User: The target is photosystem I assembly protein Ycf3 from Thermosynechococcus vestitus.

Target sequence: MPRSQRNDNFIDKTFTVMADLILKVLPTSSQSKTAFAYYRDGMSAQADGEYAEALENYQAALELEEDPTDRSYILYNIGLIHASNGEHEKALEYYHQALELNPRMPQALNNIAVIYHYLGTQAEEQQRLEEAEQFFDRAADYWKRAIQLAPNNYIEAQNWLKTTGRSNIDVYF

Starting minibinder: NKEKEKEALKKFIRIFNFYSEMLRQAREKAKKKGGNDDDDDELDIILFSILPEFLIDSIKLLIKYL

Structure prediction before any mutation:
């Protein structure tokens, strides 16, 4: 294994152990601890590249988790897995579900924009220029929303918006 | 009390997700730089600095709710 991969595994395991110790001390219900444990185990499996195991744990967490914001974190991570597998339509579905529960999630907005930008470049390479412009417009809309929430982030997206003439915000949905 | 317990867990989950996203974004930024030895050392410094900050915020939470 490369040296950076071993250090990544150590950092993730240490982060998980710290979280587990804090959770044991918190005065919380058994059901809430179980939902978070599934979520944490899903994140650990995702970091290890064990995507099937991660999805099983995330689904178990969703069955127990009641708070909409906490559910949105789980849905976002499921979207990340599908995006990593090249399953763009599924990733979009989960990112949108996360945003329905938590509209102020700039990382989900950014990842939607990245997918639409990719689809735009694919359409452009295939000479489907009208379709490419529609995808790029959608990417721009989502990036503008992410930048509104986190204006010091997404510098590459801000530059792309300027160089393509898309920096204007016409309607805020 | 049940309301206090729910609030403590909710705040911990927010702290956990904040630092988890910091780890993810730091790794994504390093991938864009090409990942040579100097970038790996810089990444390690950033990632190892995140762990104490997570612990400190988590302990502050525990003190408030113990």
């Amino acid at each position: 294994m490369p040296r950076s991969q071993r250090n990544d595994n150590f950092i993730d395991k240490t982060f998980t152990v710290m979280a587990d110790l804090i959770l044991k001390v918190l005065p919380t219900s058994s059901q809430s601890k179980t939902a978070f444990a599934y979520y944490r185990d899903g994140m650990s499996a995702q970091a290890d590249g064990e995507y099937a195991e991660a999805l099983e744990n995330y689904q178990a967490a969703l069955e127990l988790e009641e708070d909409p914001t906490d559910r949105s974190y789980i849905l976002y991570n499921i979207g990340l897995i599908h995006a990593s597998n090249g399953e763009h339509e599924k990733a979009l579905e989960y990112y949108h579900q996360a945003l329905e529960l938590n509209p102020r999630m700039p990382q989900a907005l950014n990842n939607i924009a990245v997918i639409y930008h990719y689809l735009g470049t694919q359409a452009e390479e295939q000479q489907r220029l009208e379709e490419a412009e529609q995808f790029f417009d959608r990417a721009a809309d989502y990036w503008k929303r992410a930048i509104q929430l986190a204006p010091n982030n997404y510098i590459e997206a801000q530059n792309w918006l300027k160089t393509t003439g898309r920096s204007n915000i016409d309607v805020y949905f | 009390n049940k309301e206090k317990e729910k609030e403590a867990l909710k705040k911990f989950i927010r702290i956990f997700n904040f630092y988890s996203e910091m780890l993810r974004q730091a790794r994504e930024k390093a991938k864009k730089k090409g990942g040579n030895d100097d970038d790996d050392d810089e990444l390690d410094i950033i990632l190892f600095s995140i762990l104490p900050e997570f612990l400190i915020d988590s302990i502050k939470l525990l003190i408030k709710y113990l």

Reply: Every structure here, and every verdict on whether binding rises, falls or holds, is computed rather than measured.

User: The first step is Asp41→Lys/Leu62→Met in the binder. Asp41 forms a salt bridge with target Arg3, and Leu62 rests on target Ile22, Val25 and Leu26. What happens?

Reply: The pair is predicted to weaken binding, so the start remains the working design. Lys41 has no steady partner and Met62 loses target Leu26; either loss could be responsible.

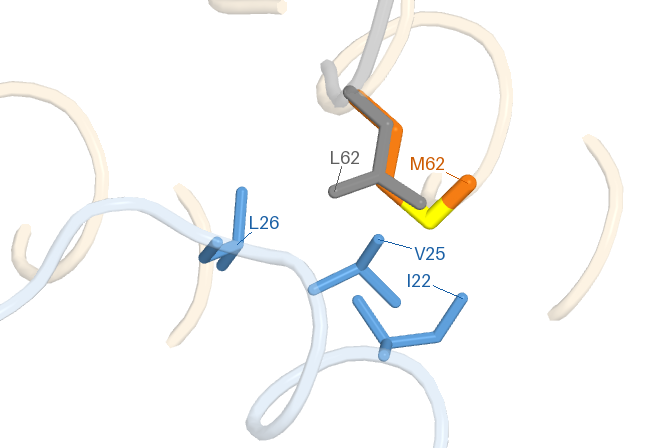
Leu62→Met beside target Ile22, Val25 and Leu26, with the old side chain gray, the new one orange and the target blue. Dashes in these pictures mark polar contacts in a single prediction; the text counts only contacts that most of the models share.

User: What about Leu9→Tyr? The leucine touches target Thr28 and Ser32.

Reply: The modelled interaction gets much stronger, and this becomes the working design. Tyr9 keeps both contacts, adds target Leu23 and Phe36, and hydrogen-bonds to target Glu65. The ring probably fills hydrophobic space while its hydroxyl reaches a polar edge.

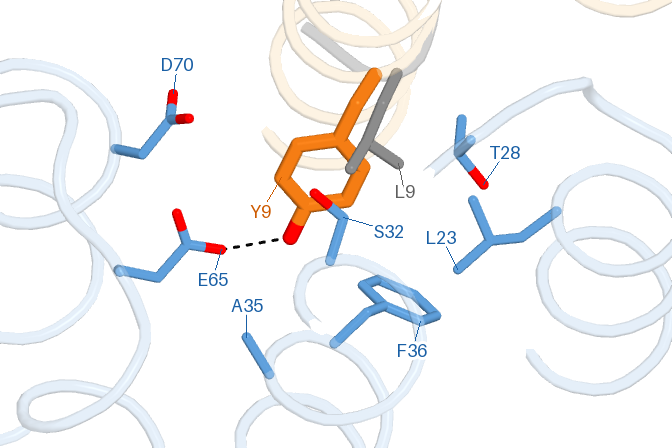
Leu9→Tyr among target Leu23, Thr28, Ser32, Phe36 and Glu65.

User: And Asp40→Glu, where the aspartate has no steady contact?

Reply: Predicted binding is about the same, and Asp40 stays. The longer glutamate only grazes target Arg3 and Ser4, apparently too lightly to matter.

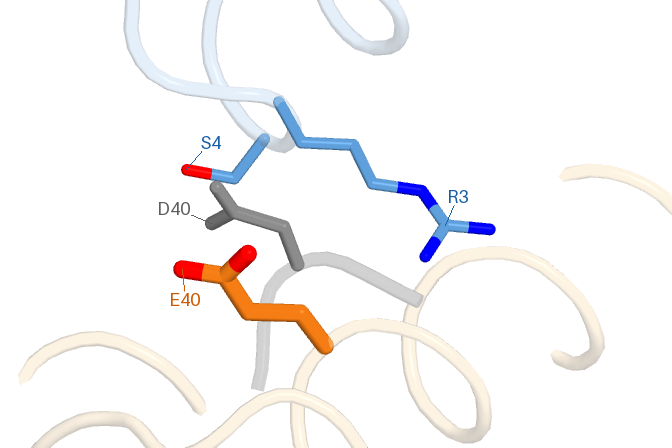
Asp40→Glu near target Arg3 and Ser4.

User: How does Phe16→Ile/Gln25→Tyr/Arg27→Tyr/Phe54→Leu fare? Both phenylalanines meet a patch around target Phe15 and Ala19, Gln25 brushes target Tyr154, and Arg27 pairs with target Asp12.

Reply: It is a far poorer predicted binder, with no reliable placement on the target. Removing two central rings may hollow out the interface, though no single mutation can be blamed.

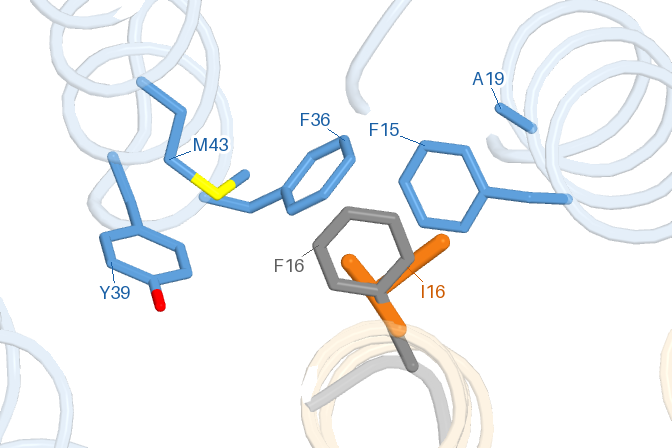
Phe16→Ile with target Phe15, Ala19, Phe36, Tyr39 and Met43.

User: What of Glu5→Asn/Tyr9→Phe/Pro52→Ile/Ser58→Thr? Glu5 touches target Pro27 and Thr28, Tyr9 bonds to target Glu65, Pro52 has no steady partner, and Ser58 meets target Ile22.

Reply: The modelled interaction gets weaker. Thr58 adds target Met18, but Asn5 loses target Thr28, and Phe9, though still well packed, cannot make the hydrogen bond. The missing hydroxyl is one plausible cause.

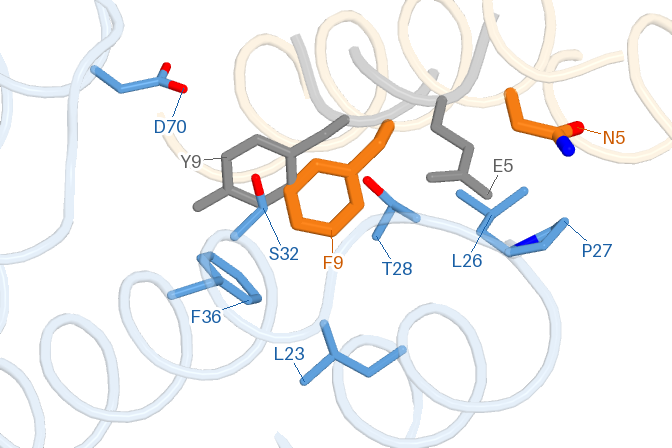
Tyr9→Phe and Glu5→Asn with target Leu23, Pro27, Thr28, Ser32 and Phe36.

User: Binder Asn17 hydrogen-bonds to target Tyr39 and lies against target Tyr73. What does Asn17→Trp do?

Reply: It leaves predicted binding about level and is not kept. Trp17 spreads over target Tyr73, Tyr76, Met105 and Gln107, perhaps just repaying the lost hydrogen bond.

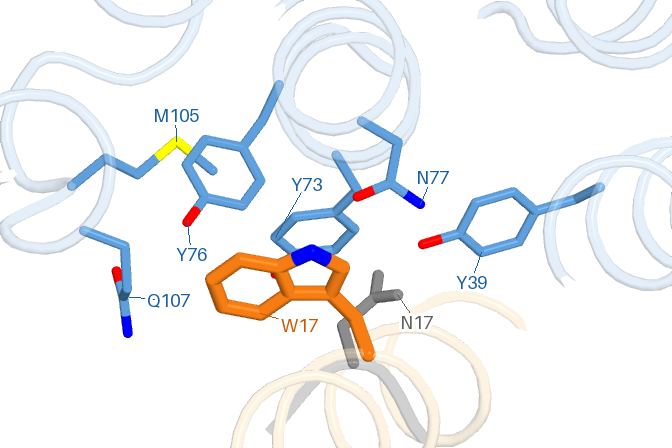
Asn17→Trp with target Tyr39, Tyr73, Tyr76, Met105 and Gln107.

User: And Phe12→Val/Arg14→His/Ser58→Trp/Tyr65→Ile? Phe12 sits among target Ala19, Ile22, Leu23, Leu26 and Phe36. Arg14 grazes target Tyr73, while the other two meet target Ile22 and Pro27, respectively.

Reply: This step is predicted to weaken binding greatly. Val12 reaches only target Ile22, probably leaving a gap that Trp58's new contact with target Met18 cannot offset.

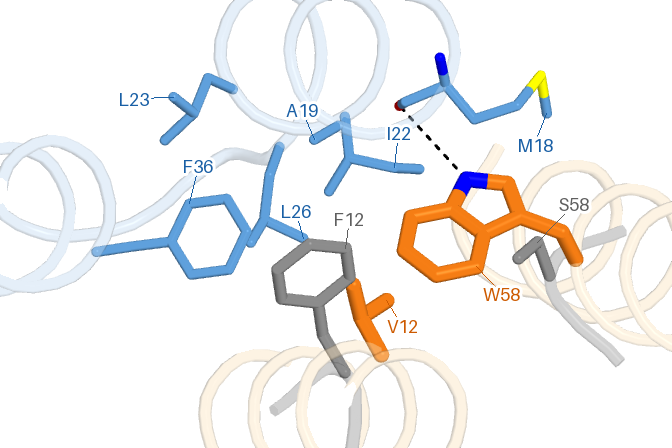
Phe12→Val and Ser58→Trp with target Met18, Ala19, Ile22, Leu23, Leu26 and Phe36.

User: What follows from Tyr9→Ile/Lys10→Tyr/Leu47→Gly/Leu61→Arg? Tyr9 spans target Phe36 and Glu65, Lys10 pairs with target Asp67, and the leucines touch target Ile11 and Leu26.

Reply: Predicted binding falls sharply, and no dependable arrangement emerges. Giving up a ring, a salt bridge and two hydrophobic side chains together is probably too much.

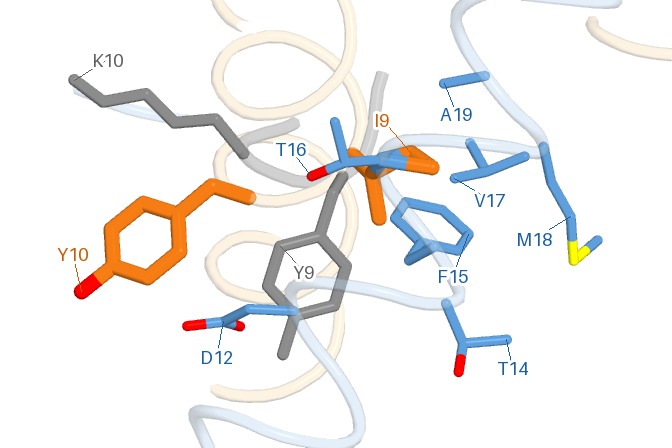
Tyr9→Ile and Lys10→Tyr with target Asp12, Thr14, Phe15 and Met18.

User: How about Tyr65→Val alone? The tyrosine leans on target Pro27.

Reply: The modelled interaction hardly changes, so Tyr65 stays. Val65 touches target Leu26 and Pro27, suggesting that this spot does not need a ring.

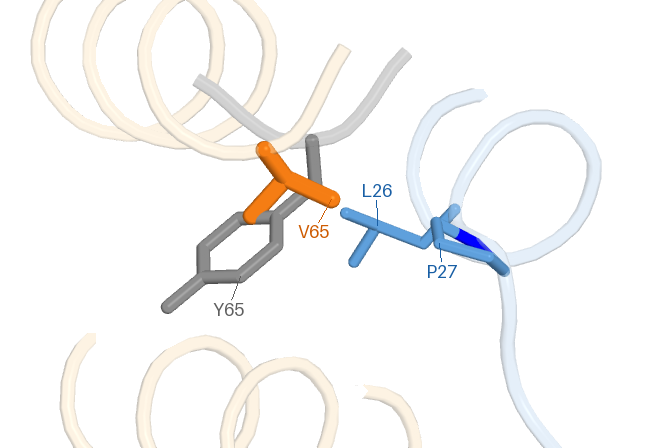
Tyr65→Val beside target Leu26 and Pro27.

User: What about Ile13→Leu/Phe16→Tyr/Leu23→Met/Leu66→Asn? Ile13 and Phe16 share target Phe36 and Tyr39, binder Phe16 and Leu23 share target Phe15, and Leu66 touches target Val25.

Reply: This is a better predicted binder and becomes the working design. Leu13 additionally reaches target Asp70 and Tyr73, Tyr16 and Met23 keep their predecessors' contacts, and Asn66 only skims the surface. Leucine's shape may fit better at 13, but its contribution is not isolated.

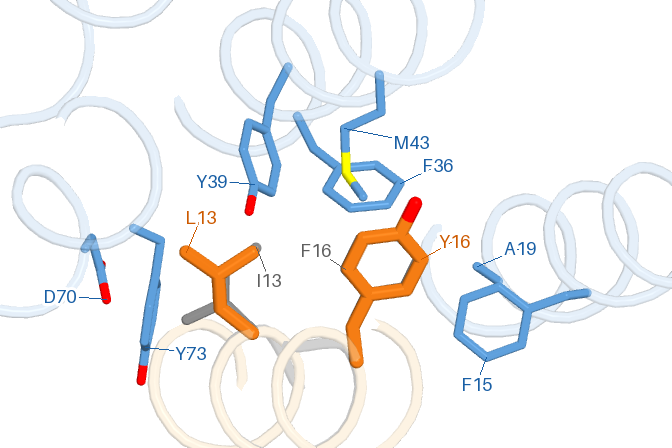
Phe16→Tyr and Ile13→Leu with target Phe15, Phe36, Tyr39, Asp70 and Tyr73.

User: And Glu28→Ala, at a position with no steady target contact?

Reply: Predicted binding is essentially unchanged, and Glu28 stays. Alanine finds no partner either, which likely explains the indifference.

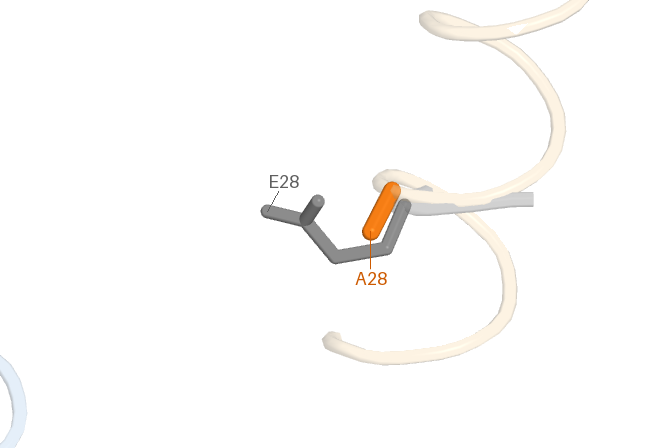
Glu28→Ala, with no target residue near enough to draw.

User: How does Glu5→Thr/Tyr9→Val/Tyr16→Phe/Tyr65→Met do? Glu5 and Tyr65 touch target Pro27, while Tyr9 and Tyr16 both meet target Phe36.

Reply: The modelled interaction gets far weaker, and the binder's placement is uncertain. Shrinking Tyr9 is the leading suspect, given how much it contributes as a single mutation.

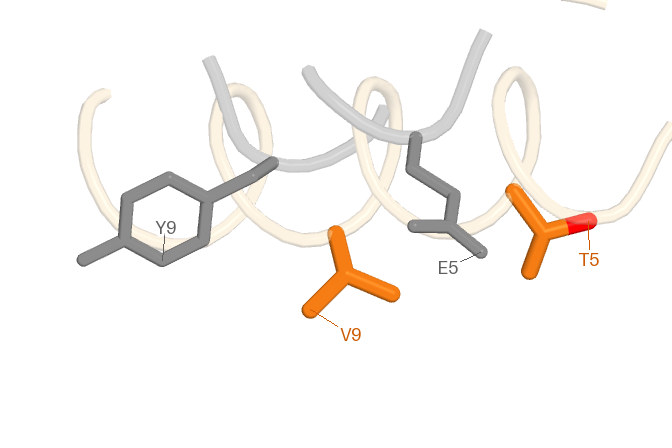
Tyr9→Val and Glu5→Thr, with no target residue near enough to draw.

User: What of Tyr9→Phe/Leu13→Val/Asp41→Glu/Asp44→Asn? Tyr9 and Asp44 hydrogen-bond to target Glu65 and Asn7, respectively. Leu13 touches target Phe36, Tyr39, Asp70 and Tyr73, and Asp41 now lacks a steady partner.

Reply: The result is a much poorer predicted binder. Both hydrogen bonds disappear, and the shorter Val13 loses both target tyrosines. These losses probably add up.

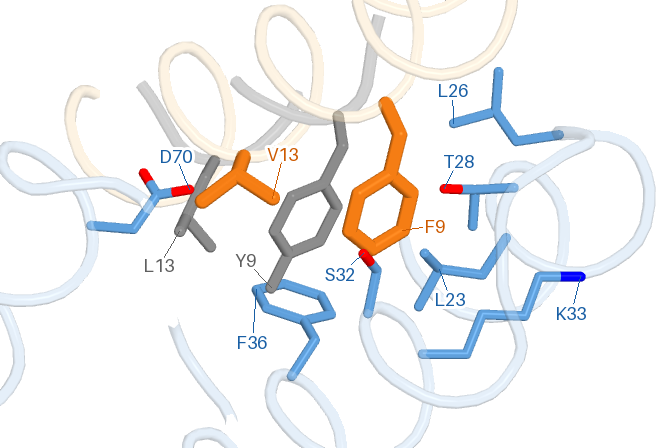
Tyr9→Phe and Leu13→Val with target Leu23, Ser32, Lys33, Phe36 and Asp70.

User: And Tyr16→Phe/Arg27→Glu/Leu51→Phe/Ser58→Thr? Tyr16 and Leu51 both meet target Phe15, Arg27 pairs with target Asp8 and Asp12, and Ser58 touches target Ile22.

Reply: Modelled binding holds roughly steady, and the working design stands. Phe16, Phe51 and Thr58 keep the same partners. Glu27 sits near the like charge of target Asp12, but a new salt bridge with target Arg3 may compensate.

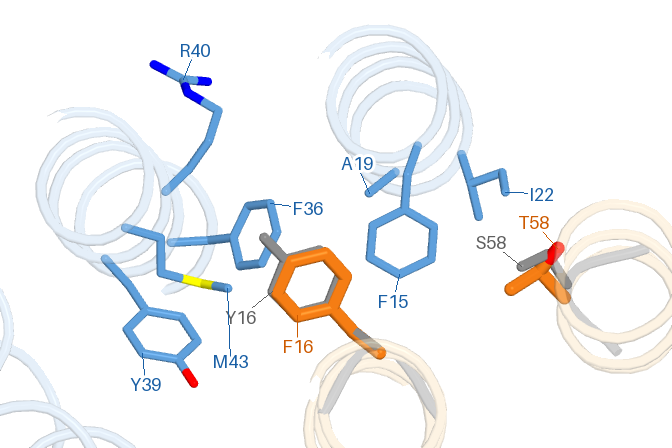
Tyr16→Phe and Ser58→Thr with target Phe15, Ile22, Phe36, Tyr39 and Met43.

User: What does Met23→Leu/Gln25→Glu do? Met23 rests on target Phe15, and Gln25 brushes target Gln107 and Tyr154.

Reply: It makes little difference to predicted binding and is not kept. Binder Leu23 still covers target Phe15, and Glu25 gives up only marginal contacts, so little seems to be at stake.

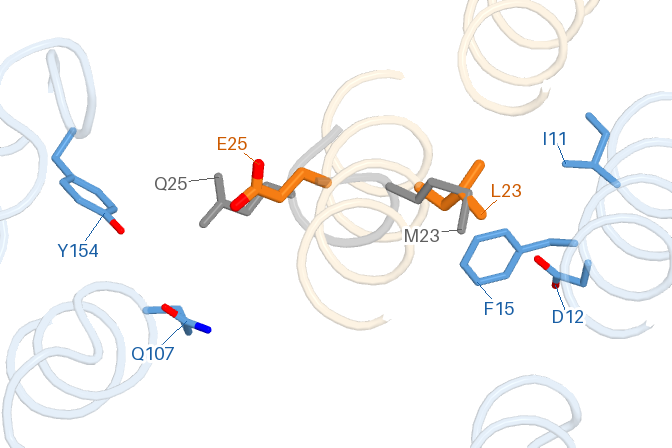
Met23→Leu and Gln25→Glu with target Phe15, Gln107 and Tyr154.

User: How about Phe12→Tyr/Leu13→Met/Tyr16→Ile/Arg24→Trp? The first three gather around target Phe36, and Arg24 lies against target Leu80.

Reply: These mutations are predicted to weaken binding severely, leaving no trustworthy contacts to read. Both steps with isoleucine at 16 fare badly, hinting that a ring matters there, though neither tests it alone.

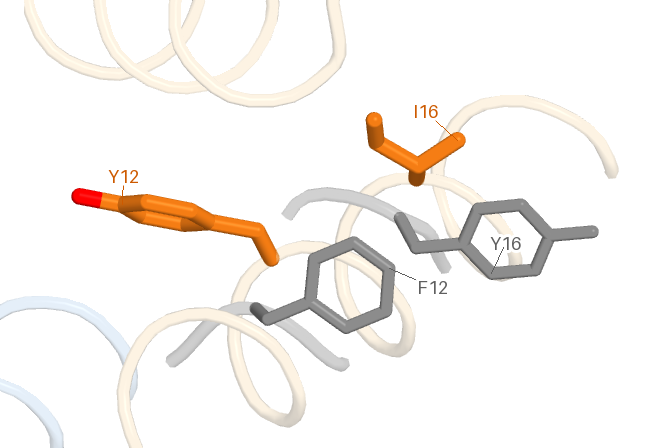
Tyr16→Ile and Phe12→Tyr, with no target residue near enough to draw.

User: And Lys29→Glu/Ser58→Leu? Lys29 has no steady partner, and Ser58 touches target Ile22.

Reply: The pair is predicted to strengthen binding slightly and joins the working design. Leu58 covers target Met18 as well as Ile22, and binder Leu55 also meets that methionine. Glu29 makes no steady contact, so added hydrophobic packing is the likelier reason.

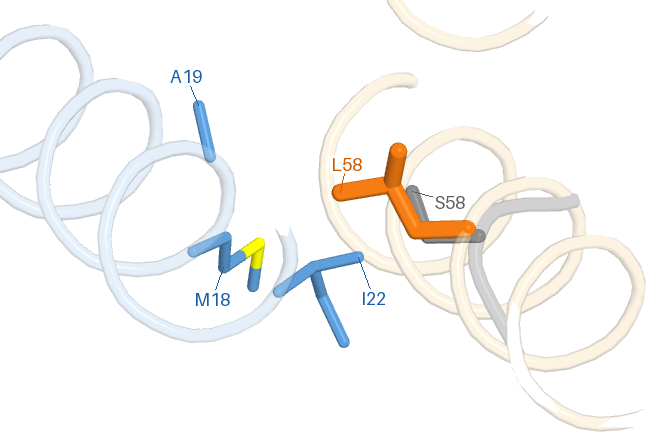
Ser58→Leu beside target Met18, Ala19 and Ile22.

User: What about Glu5→Tyr/Lys32→Phe/Asp40→Ser/Phe54→Thr? Glu5 touches target Pro27 and Thr28, Lys32 pairs with target Glu156, Asp40 meets target Ser4, and Phe54 covers target Phe15, Met18 and Ala19.

Reply: Predicted binding drops steeply, with no convincing docked structure. A small polar threonine probably suits that hydrophobic patch poorly, and removing the salt bridge may add to the cost.

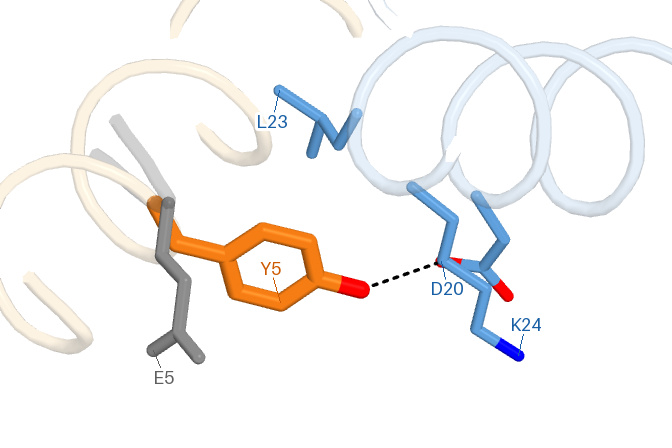
Glu5→Tyr with target Asp20, Leu23 and Lys24.

User: How does Gln25→Asn/Arg27→Asn/Lys32→Tyr/Asp40→His fare? Gln25 grazes target Gln107 and Tyr154, Arg27 pairs with target Asp8 and Asp12, Lys32 with target Glu156, and Asp40 touches target Ser4.

Reply: The modelled interaction gets weaker, and the mutations are dropped. His40 hydrogen-bonds to target Ser4, but Asn27 and Tyr32 lose the salt bridges, which probably outweighs the polar contacts gained.

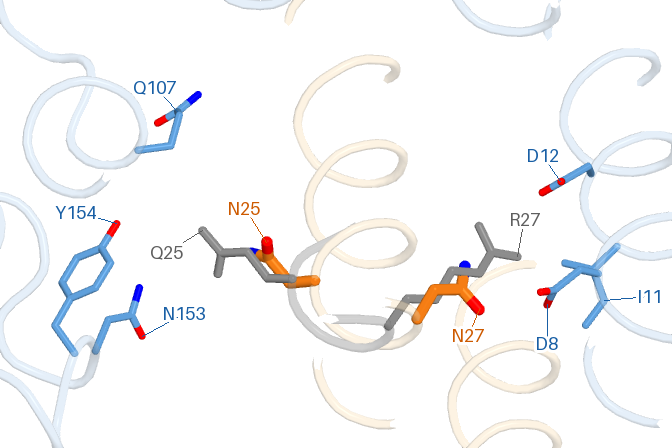
Arg27→Asn and Gln25→Asn with target Asp8, Asp12, Gln107 and Tyr154.

User: Which design comes out best overall?

Reply: The one carrying Leu9→Tyr/Ile13→Leu/Phe16→Tyr/Leu23→Met/Lys29→Glu/Ser58→Leu/Leu66→Asn. It is a far better predicted binder than the start, with a confidently modelled interface.

Final sequence: NKEKEKEAYKKFLRIYNFYSEMMRQAREEAKKKGGNDDDDDELDIILFSILPEFLIDLIKLLIKYN

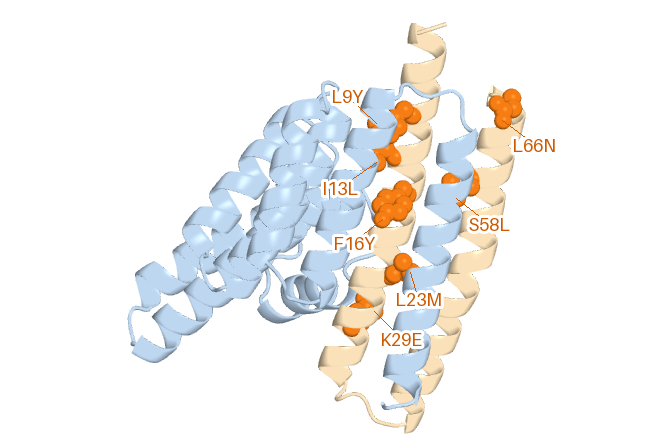
The whole final complex, with the target pale blue, the binder pale orange and side chains that differ from the start as orange spheres.

User: So what does this target want from a binder?

Reply: The predictions most clearly favor tyrosine at binder position 9, combining ring packing with a hydrogen bond to target Glu65. Evidence elsewhere comes mostly from combined mutations. It favors aromatic rings at 12, 16 and 54 over the hydrophobic surface around target Phe15, Ala19 and Phe36, with either phenylalanine or tyrosine at 16. Leucine appears to suit 13 and, modestly, 58. Around this core, the predictions lean toward charged side chains at 27 and 32 that can find an opposite charge, while the single swaps at 17, 28, 40 and 65 matter little.

The changes to avoid, by these predictions, are replacing the central rings with smaller side chains, removing the hydroxyl at 9, and giving up several salt bridges at once.